The target is UDP-4-amino-4,6-dideoxy-N-acetyl-beta-L-altrosamine N-acetyltransferase from Acinetobacter baumannii.

Target sequence: MLDQKNAQLRLLGHDDLEMVLQWRNHDDIRKWMDNSDIITLSDHFAWFERNKNRTDRLFYIFEYQQQPQGYISFVMIPNSTAYEWGFYIKPDAEKGMGQLLGNIALNHAFNKLGLEKGFGQVLSFN

Starting nanobody, numbered sequentially along the chain: QVQLQESGGGLVQPGGSLRLSCAASGTSELSFLLGWYRQAPGKERELVASIMGDSFTAYAESVEGRFTISRDNVKNTLYLQMNSLKPEDTAMYYCRDFMTQSWGQGTQVTVSS

Here is the predicted structure of the unmutated complex.
């Protein structure tokens, strides 16, 4: 049984980018993205460089027992104070990991983030 | 409108400690998602630490294990405890409320021998 006490967040760093790209390009995750094309490593690094110091977005790695398991984003909607949020779990994560991440991010965030219907990201729940 | 005021900066020697505070006014409670940024001369502002809800904290790799973000919901105050300070931590430190898009005016931290 997964225990929330073993869950941690950390900021997305440069050394995470290859791992996250492998998750993002996996068929089970990619098919749910607005852009479902394969993303190249060079484009992913360029994206990170353009975004890492932006103050209208946040990117996290979700860990369980110090092992990376997923990714979380909050991106401010243009011309708004509301955020689009999304998260996904690595393709071969233990069953229930997506539910655990969703409980952490969604149950505490919905009332404060101003999310609109239809802006959530679809995650693979294994 | 939420107003944020930082305090606690100063001059400190390498290896020293400081505790920054960010008092929120114009609200009855702190927002769900808060953070600390820093900006060194000639550099872009960078996120140092964030706190989601009461206890889900995250840190930049450069400060992991040395800095601790926390919040006091009774005092409506966000904290950054900074230990084992290094010269590269020298910067203006800013409190950020992501939900209201509010910034404090900043507090200077200078780590110098």
């Amino acid at each position: 049984m997964l225990d929330q006490k073993n869950a941690q967040l950390r900021l997305l760093g440069h050394d995470d980018l290859e791992m996250v790209l492998q998750w993002r390009n996996h068929d089970d995750i990619r098919k749910w993205m607005d852009n479902s094309d394969i993303i190249t490593l060079s484009d992913h690094f360029a994206w990170f460089e353009r975004n890492k110091n932006r103050t209208d977005r946040l990117f996290y790695i979700f860990e369980y027992q110090q092992q990376p398991q997923g990714y979380i984003s909050f991106v401010m909607i243009p011309n708004s104070t509301a955020y689009e949020w999304g998260f996904y779990i690595k393709p071969d994560a233990e069953k229930g990991m997506g539910q655990l991440l969703g409980n952490i991010a969604l149950n505490h965030a919905f009332n404060k983030l101003g999310l609109e219907k239809g802006f959530g990201q679809v995650l693979s729940f294994n | 409108q939420v107003q944020l005021q930082e305090s606690g900066g100063g001059l400190v020697q390498p290896g020293g400690s400081l505790r920054l505070s960010c008092a929120a006014s114009g609200t009855s409670e702190l927002s769900f998602l808060l953070g600390w940024y820093r900006q060194a001369p000639g550099k872009e502002r960078e996120l140092v630490a964030s706190i989601m809800g009461d206890s889900f904290t995250a840190y930049a790799e450069s400060v992991e294990g040395r800095f601790t973000i926390s919040r006091d919901n009774v005092k409506n105050t966000l904290y950054l405890q900074m230990n084992s300070l290094k010269p590269e931590d020298t910067a203006m430190y800013y409190c950020r409320d992501f939900m209201t898009q509010s910034w404090g005016q900043g507090t200077q931290v200078t780590v110098s021998s």

Every structure here is computed, and every statement about binding is a prediction drawn from those models, with nothing measured.

Engineered into the starting nanobody, S50G greatly loosens predicted binding. The binder's S50, in CDR2, hydrogen bonds to Y60 on a strand of the target. Glycine has no side chain to make that bond, and the variant cannot be placed on the target with confidence. The missing hydroxyl is the obvious suspect, although a more flexible backbone could contribute. The starting design remains the parent, the best design so far and the one on which the next step builds.

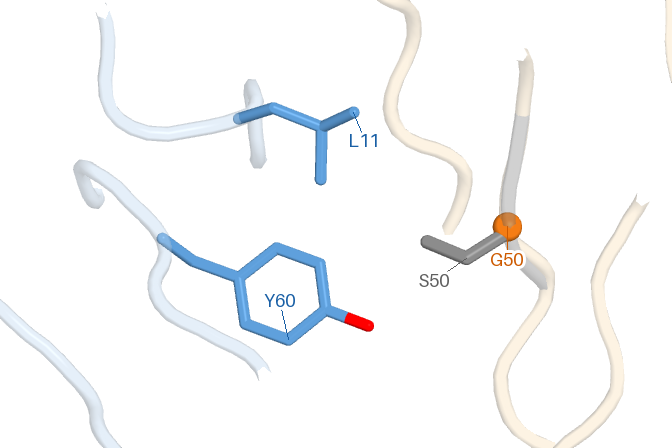
S50G laid onto the parent's pose near target L11 and Y60, with the old side chain in gray, the new residue in orange and the target in blue. In every panel, a dashed line is a polar contact in that particular model; the text goes by what most predictions agree on, which may be fewer bonds.

With M52I+F56L, both in CDR2, the binder is predicted to grip the target better. M52 lies against the target's L9, Y60 and F74, while I52 keeps the aromatic partners and trades L9 for A109 on a helix. L56 retains the contacts F56 makes with target L9 and I104, gives up Q4 and A7, and reaches H108. The binder's Y59 also gains a main-chain hydrogen bond with the backbone of target L11, and its F98 now meets target T55. Compact, branched side chains may seat CDR2 better on this hydrophobic surface, but neither replacement can be credited alone. Both are carried forward.

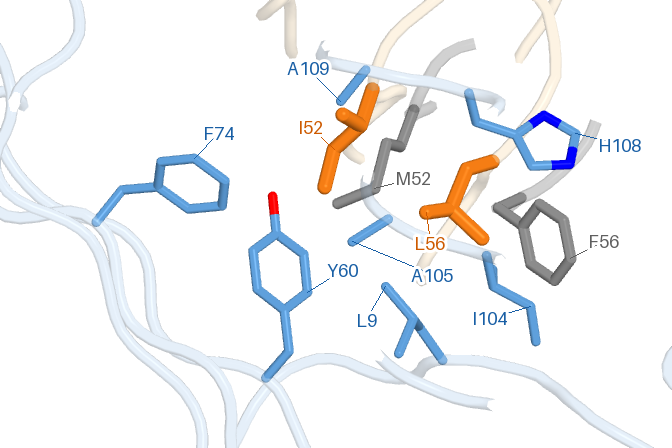
M52I+F56L among target L9, Y60, F74, I104, H108 and A109.

Against the new parent, S50T likely wins on binding. Threonine preserves the serine's hydrogen bond and its contact with target Y60, and adds a contact with target L58. The natural reading is that the hydroxyl goes on doing its job while the extra methyl group fills a little space beside the leucine. T50 joins the parent.

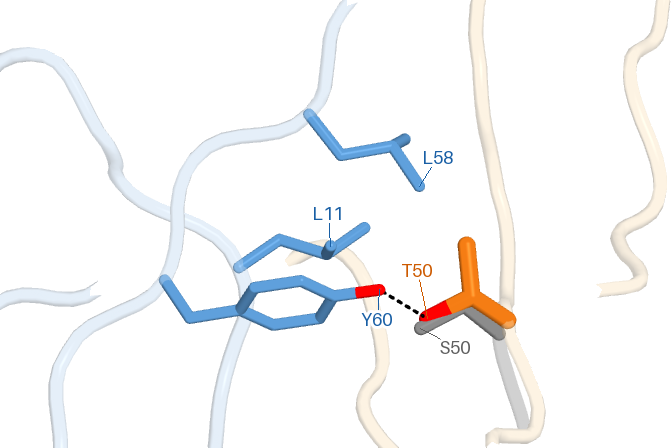
S50T beside target L11, L58 and Y60.

The CDR2 replacement T57I loosens binding in the prediction. Threonine and isoleucine alike only graze the target's L9, so the contacts do not explain the loss. The parent keeps T57.

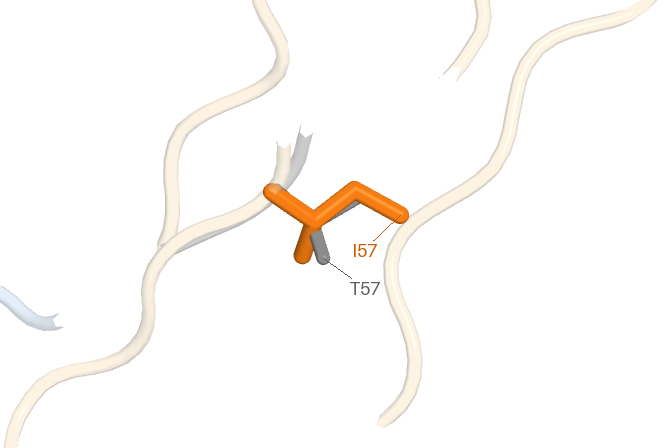
T57I, with no target residue near enough to be drawn.

With T50I, the modelled grip is far worse. The parent's T50 touches target L58 and Y60 and hydrogen bonds to the tyrosine, whereas the isoleucine variant has no reliable placement. Isoleucine shares threonine's branching but is larger and has no hydroxyl. Taken with the glycine result, this suggests that the polar bond matters and that extra hydrocarbon cannot stand in for it. T50 stays.

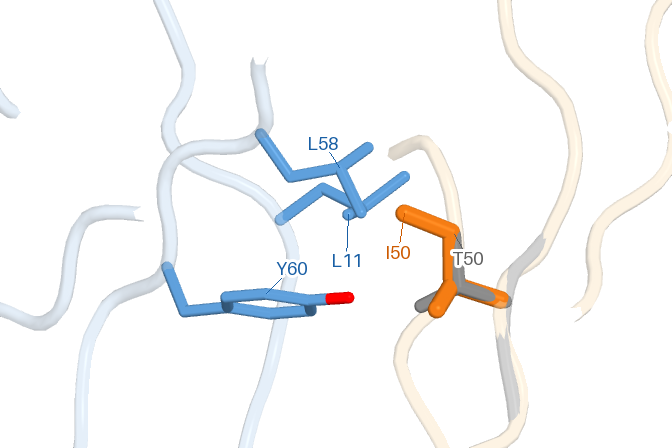
T50I laid onto the parent's pose, with target L11, L58 and Y60.

Set against the parent, T50R likely loses on binding by a wide margin. Again the model settles on no dependable complex. Arginine can donate hydrogen bonds, but it does so from the end of a long, charged side chain, which is probably a poor fit for the space threonine occupies beside target L58 and Y60. The replacement is dropped.

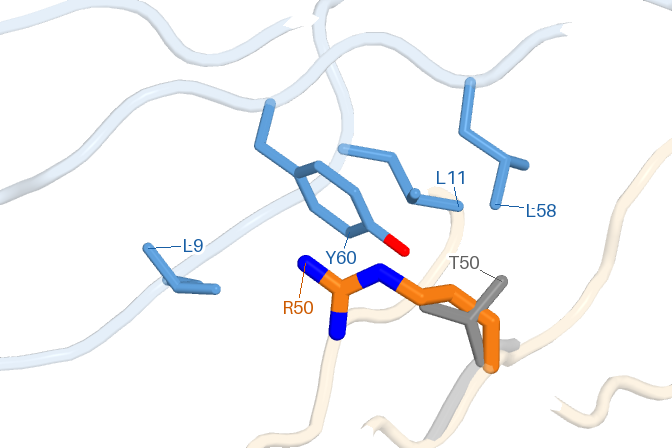
T50R laid onto the parent's pose, with target L9, L11, L58 and Y60.

Introduced together, E29D+A58D sharply weaken predicted binding, and the pose becomes uncertain. The binder's E29, in CDR1, has no persistent contact with the target. Its A58, in CDR2, nestles against target L9, R10, L11 and Y60, right beside the backbone bond made by Y59. Forcing a carboxylate into that close, largely nonpolar spot is the likelier cause, even with R10 nearby, though the pair does not isolate it. Neither replacement is kept.

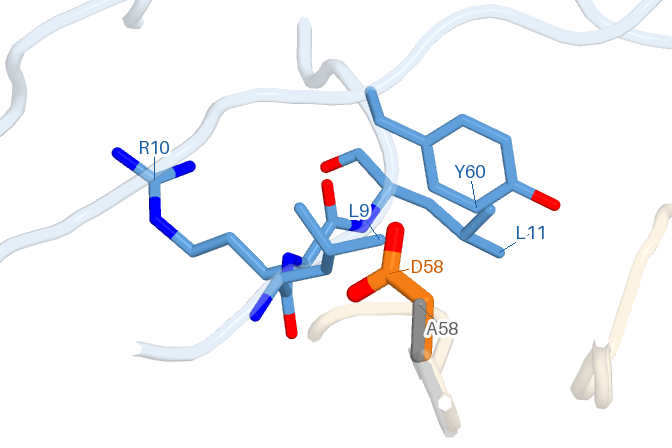
A58D laid onto the parent's pose, with target L9, R10, L11 and Y60.

With L30D+S31F in CDR1, the binder is expected to grip about as well as before. Neither original residue holds a steady contact with the target. D30 just brushes target K112, F31 finds no lasting partner, and the backbone of framework R45 picks up a hydrogen bond to target N53. These positions seem peripheral enough to absorb large changes in chemistry, and the parent is unchanged.

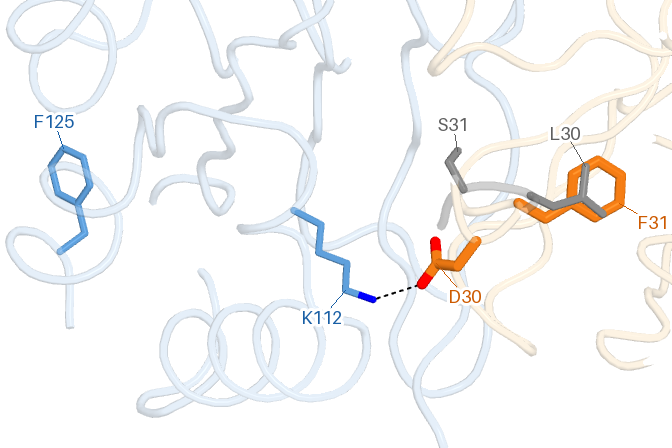
L30D+S31F with target K112 and F125.

In CDR3, F98L likely loses to the parent on binding. F98 rests against target T55 and L58, and its backbone hydrogen bonds to target Y83. Leucine keeps the backbone bond and the L58 contact but no longer reaches T55. The binder's T50 also loses touch with target L58, and a hydrogen bond gained between its Q101 and target Y83 does not make up the difference. The broad ring appears to fill this part of the interface better than a smaller aliphatic group, so F98 is retained.

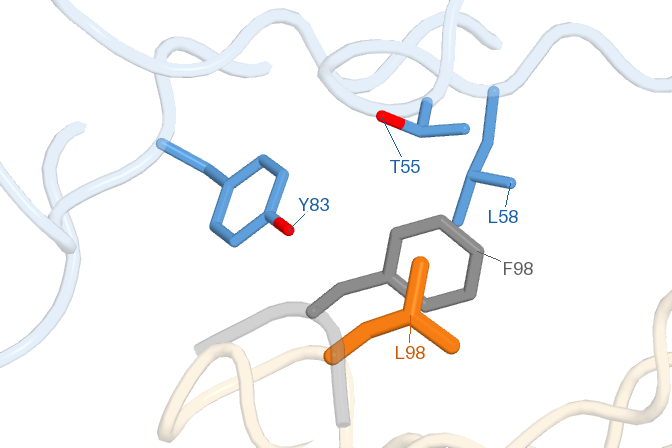
F98L against target T55, L58 and Y83.

Built into the parent's CDR3, R96F tightens predicted binding. Arginine hydrogen bonds to the backbone of T55, in a target loop, while phenylalanine simply leans against that residue. The loop finds other polar partners: the binder's Q101 now bonds to both the backbone and the side chain of T55, and the backbone of its R45 bonds to target N53. The gain may come from the ring, or from removing a long, charged side chain and letting the neighbours engage the loop. F96 is carried forward.

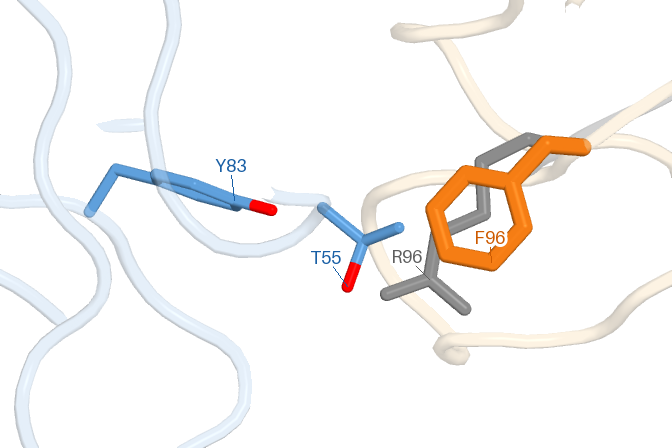
R96F near target T55 and Y83.

With I52L+Q101G, the predicted grip is about the same. I52 in this parent contacts target Y60, F74, A109 and F110. Leucine keeps F74 and F110 and exchanges the others for L113, staying within the same hydrophobic patch. In CDR3, glycine gives up all that Q101 does, both its hydrogen bonds to target T55 and Y83 and its contact with M76. Unless the leucine is compensating, those bonds are worth less than they look, perhaps because water can satisfy the same groups. The parent stands.

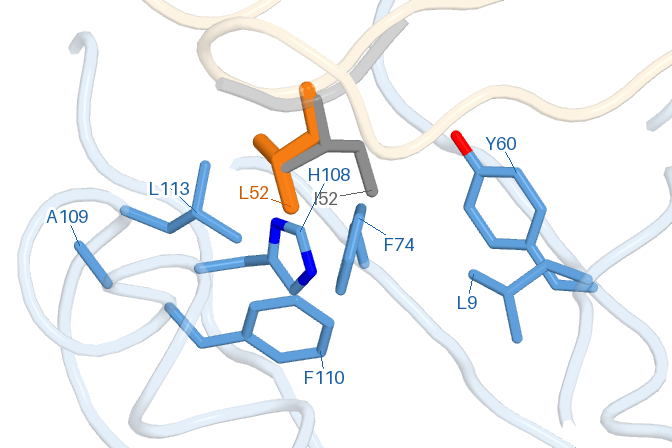
I52L among target Y60, F74, A109, F110 and L113.

F32V+F96S likely ties with the parent on binding. In CDR1, F32 lies along target K112, whereas V32 meets L113, as the binder's L33 now does too. S96 has no steady target contact, and framework W103 also comes away from target T55. The tie cautions against crediting the earlier gain to the F96 ring itself. Being rid of arginine may be what counts, or the new L113 contacts may offset a real loss. The pair is not adopted.

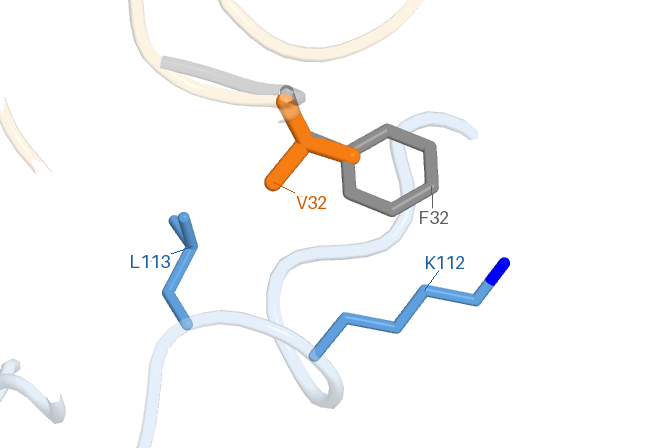
F32V beside target K112 and L113.

Engineered into the parent, F32M+T50Y greatly loosens computed binding. No trustworthy pose emerges to show what replaces the contact of F32 with target K112, or those of T50 with target L58 and Y60. Since position 32 has just accepted valine, suspicion falls mainly on the tyrosine. It does carry a hydroxyl, but at the far end of a ring, presumably well beyond where threonine holds its own. Both replacements are discarded.

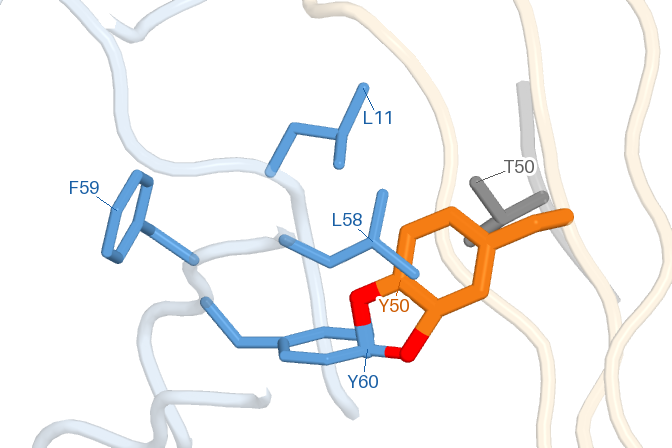
T50Y with target L11, L58, F59 and Y60.

With T50W+I52F, the binder is predicted to grip far worse, and its position on the target is again unresolved. Both parent residues are compact and sit close to target Y60, so adding two aromatic side chains probably overcrowds the site. Given the other results at position 50, tryptophan alone could account for this, and we learn little about F52. The parent is kept.

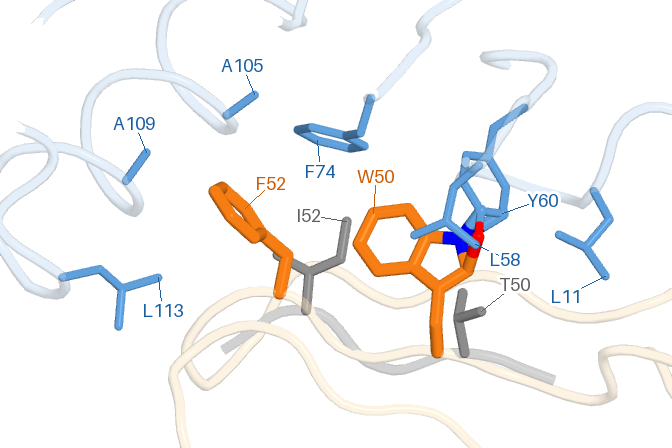
T50W+I52F among target L11, L58, Y60, F74, A109 and L113.

Compared with the parent, I52E+F98R likely loses heavily on binding. E52 still touches target F74 and reaches H108, but lets go of Y60, A109 and F110. R98 keeps the backbone bond to target Y83, lies against L58 and Y83, and hydrogen bonds to the backbone of T55. Meanwhile the binder's Y37 loses target T55 and its Q101 loses the bond to Y83. Each replacement puts a charge where a hydrophobic side chain sits, and the cost of stripping away its water could make either damaging. Neither goes forward.

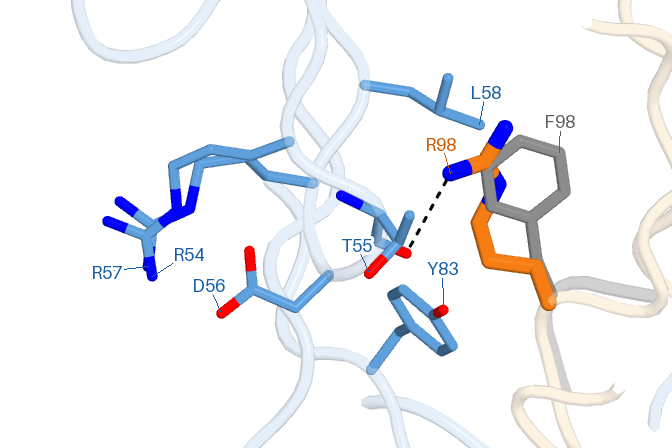
F98R with target R54, T55, D56, L58 and Y83.

The CDR3 replacement M99F preserves predicted binding. Methionine sits against target Y83 and L113, while phenylalanine only skims T81 and L113. That the closer contacts can go at no evident cost suggests this position contributes little. M99 remains.

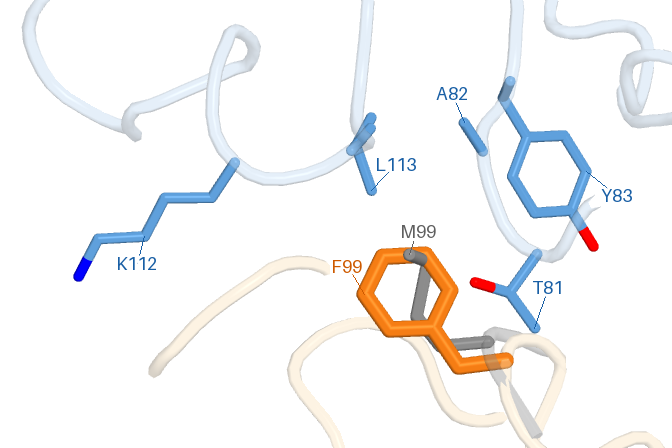
M99F near target T81, Y83, K112 and L113.

With I52L+G53T in CDR2, the modelled grip is essentially unchanged. L52 again leaves target Y60 and A109, this time lying against F74, F110, L113 and L115. G53 has no stable contact, whereas T53 touches target H108 and hydrogen bonds to it. Leucine has now tied in two different pairings, which suggests it is a fair substitute for isoleucine, while the new hydrogen bond brings no visible net benefit. The parent carries on unaltered.

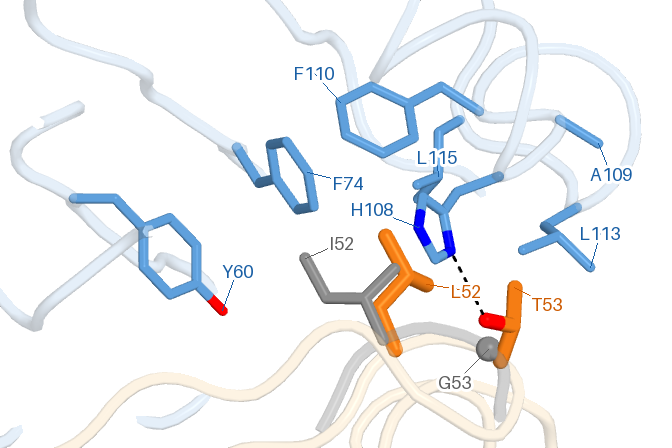
I52L+G53T with target F74, H108, F110, L113 and L115.

On its own, I52R likely loses to the parent on binding, and by a long way. Where isoleucine is lodged among target Y60, F74, A109 and F110, arginine makes only glancing contact with N107 and F110. This isolates position 52 and supports the view that the patch wants a nonpolar occupant, in keeping with the glutamate variant. I52 stays.

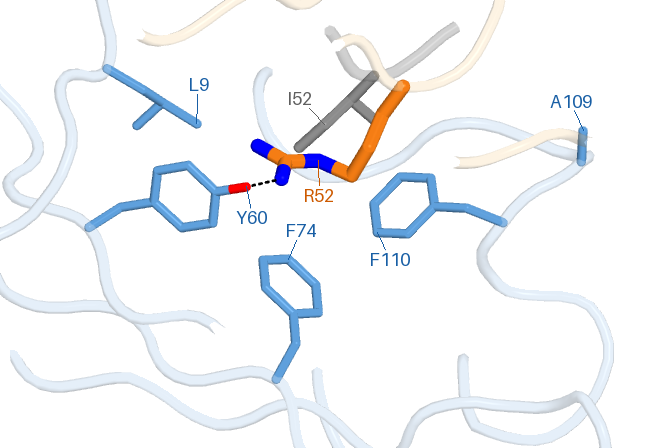
I52R with target L9, Y60, F74, A109 and F110.

Placed in the parent, G53R leaves predicted binding about where it is. Arginine reaches target H108 and A109, which glycine does not, while the binder's I52 loses its contact with target Y60. The two effects may cancel, or both may be small. The same side chain that is so costly at 52 is tolerated one residue along, presumably because 53 lies at the rim of the patch. The replacement is not kept.

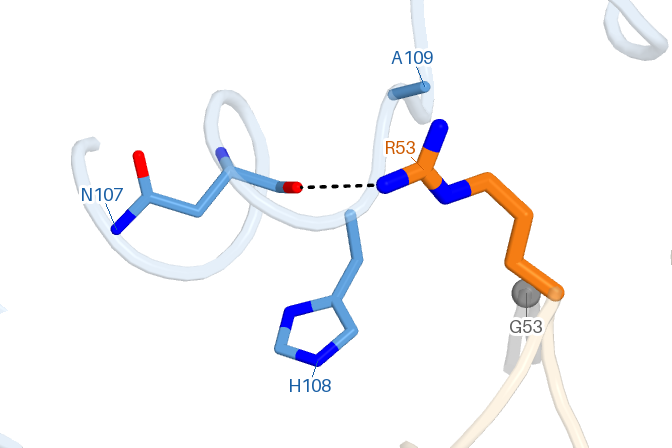
G53R beside target N107, H108 and A109.

The best design overall carries S50T+M52I+F56L+R96F. It is predicted to bind far better than the starting nanobody, with a confidently modelled interface.

Its sequence is: QVQLQESGGGLVQPGGSLRLSCAASGTSELSFLLGWYRQAPGKERELVATIIGDSLTAYAESVEGRFTISRDNVKNTLYLQMNSLKPEDTAMYYCFDFMTQSWGQGTQVTVSS

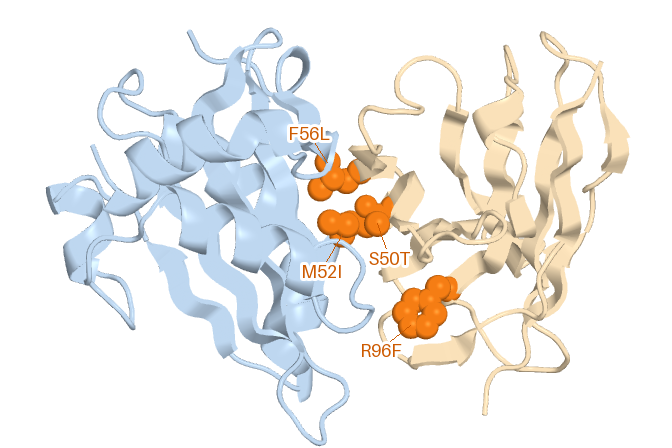
The final complex, with the target in pale blue, the binder in pale orange and the side chains that differ from the start as orange spheres.

The predictions favor a binder whose CDR2 fits closely against the target's hydrophobic strands and the adjoining helix. Position 50 is the most demanding one tested. It needs a small hydroxyl-bearing side chain to bond with target Y60, preferably threonine, which also reaches L58. Position 52 wants a medium-sized aliphatic residue, isoleucine or apparently leucine, against target F74 and F110. Leucine serves at 56, although it is tested only together with I52. Position 57 does better as threonine than isoleucine, and 58 is best left as alanine, next to the backbone bond between the binder's Y59 and target L11.

In CDR3, the models prefer phenylalanine at 98, spanning target T55 and L58, and phenylalanine over arginine at 96, though the ring there may not be essential. Binder positions 30 to 32, 53, 99 and 101 look permissive, mostly on the evidence of paired replacements, and new contacts there bring no predicted gain. The things to avoid are losing the hydroxyl or adding bulk at 50, putting a charge at 52, and probably putting one at 58 or 98.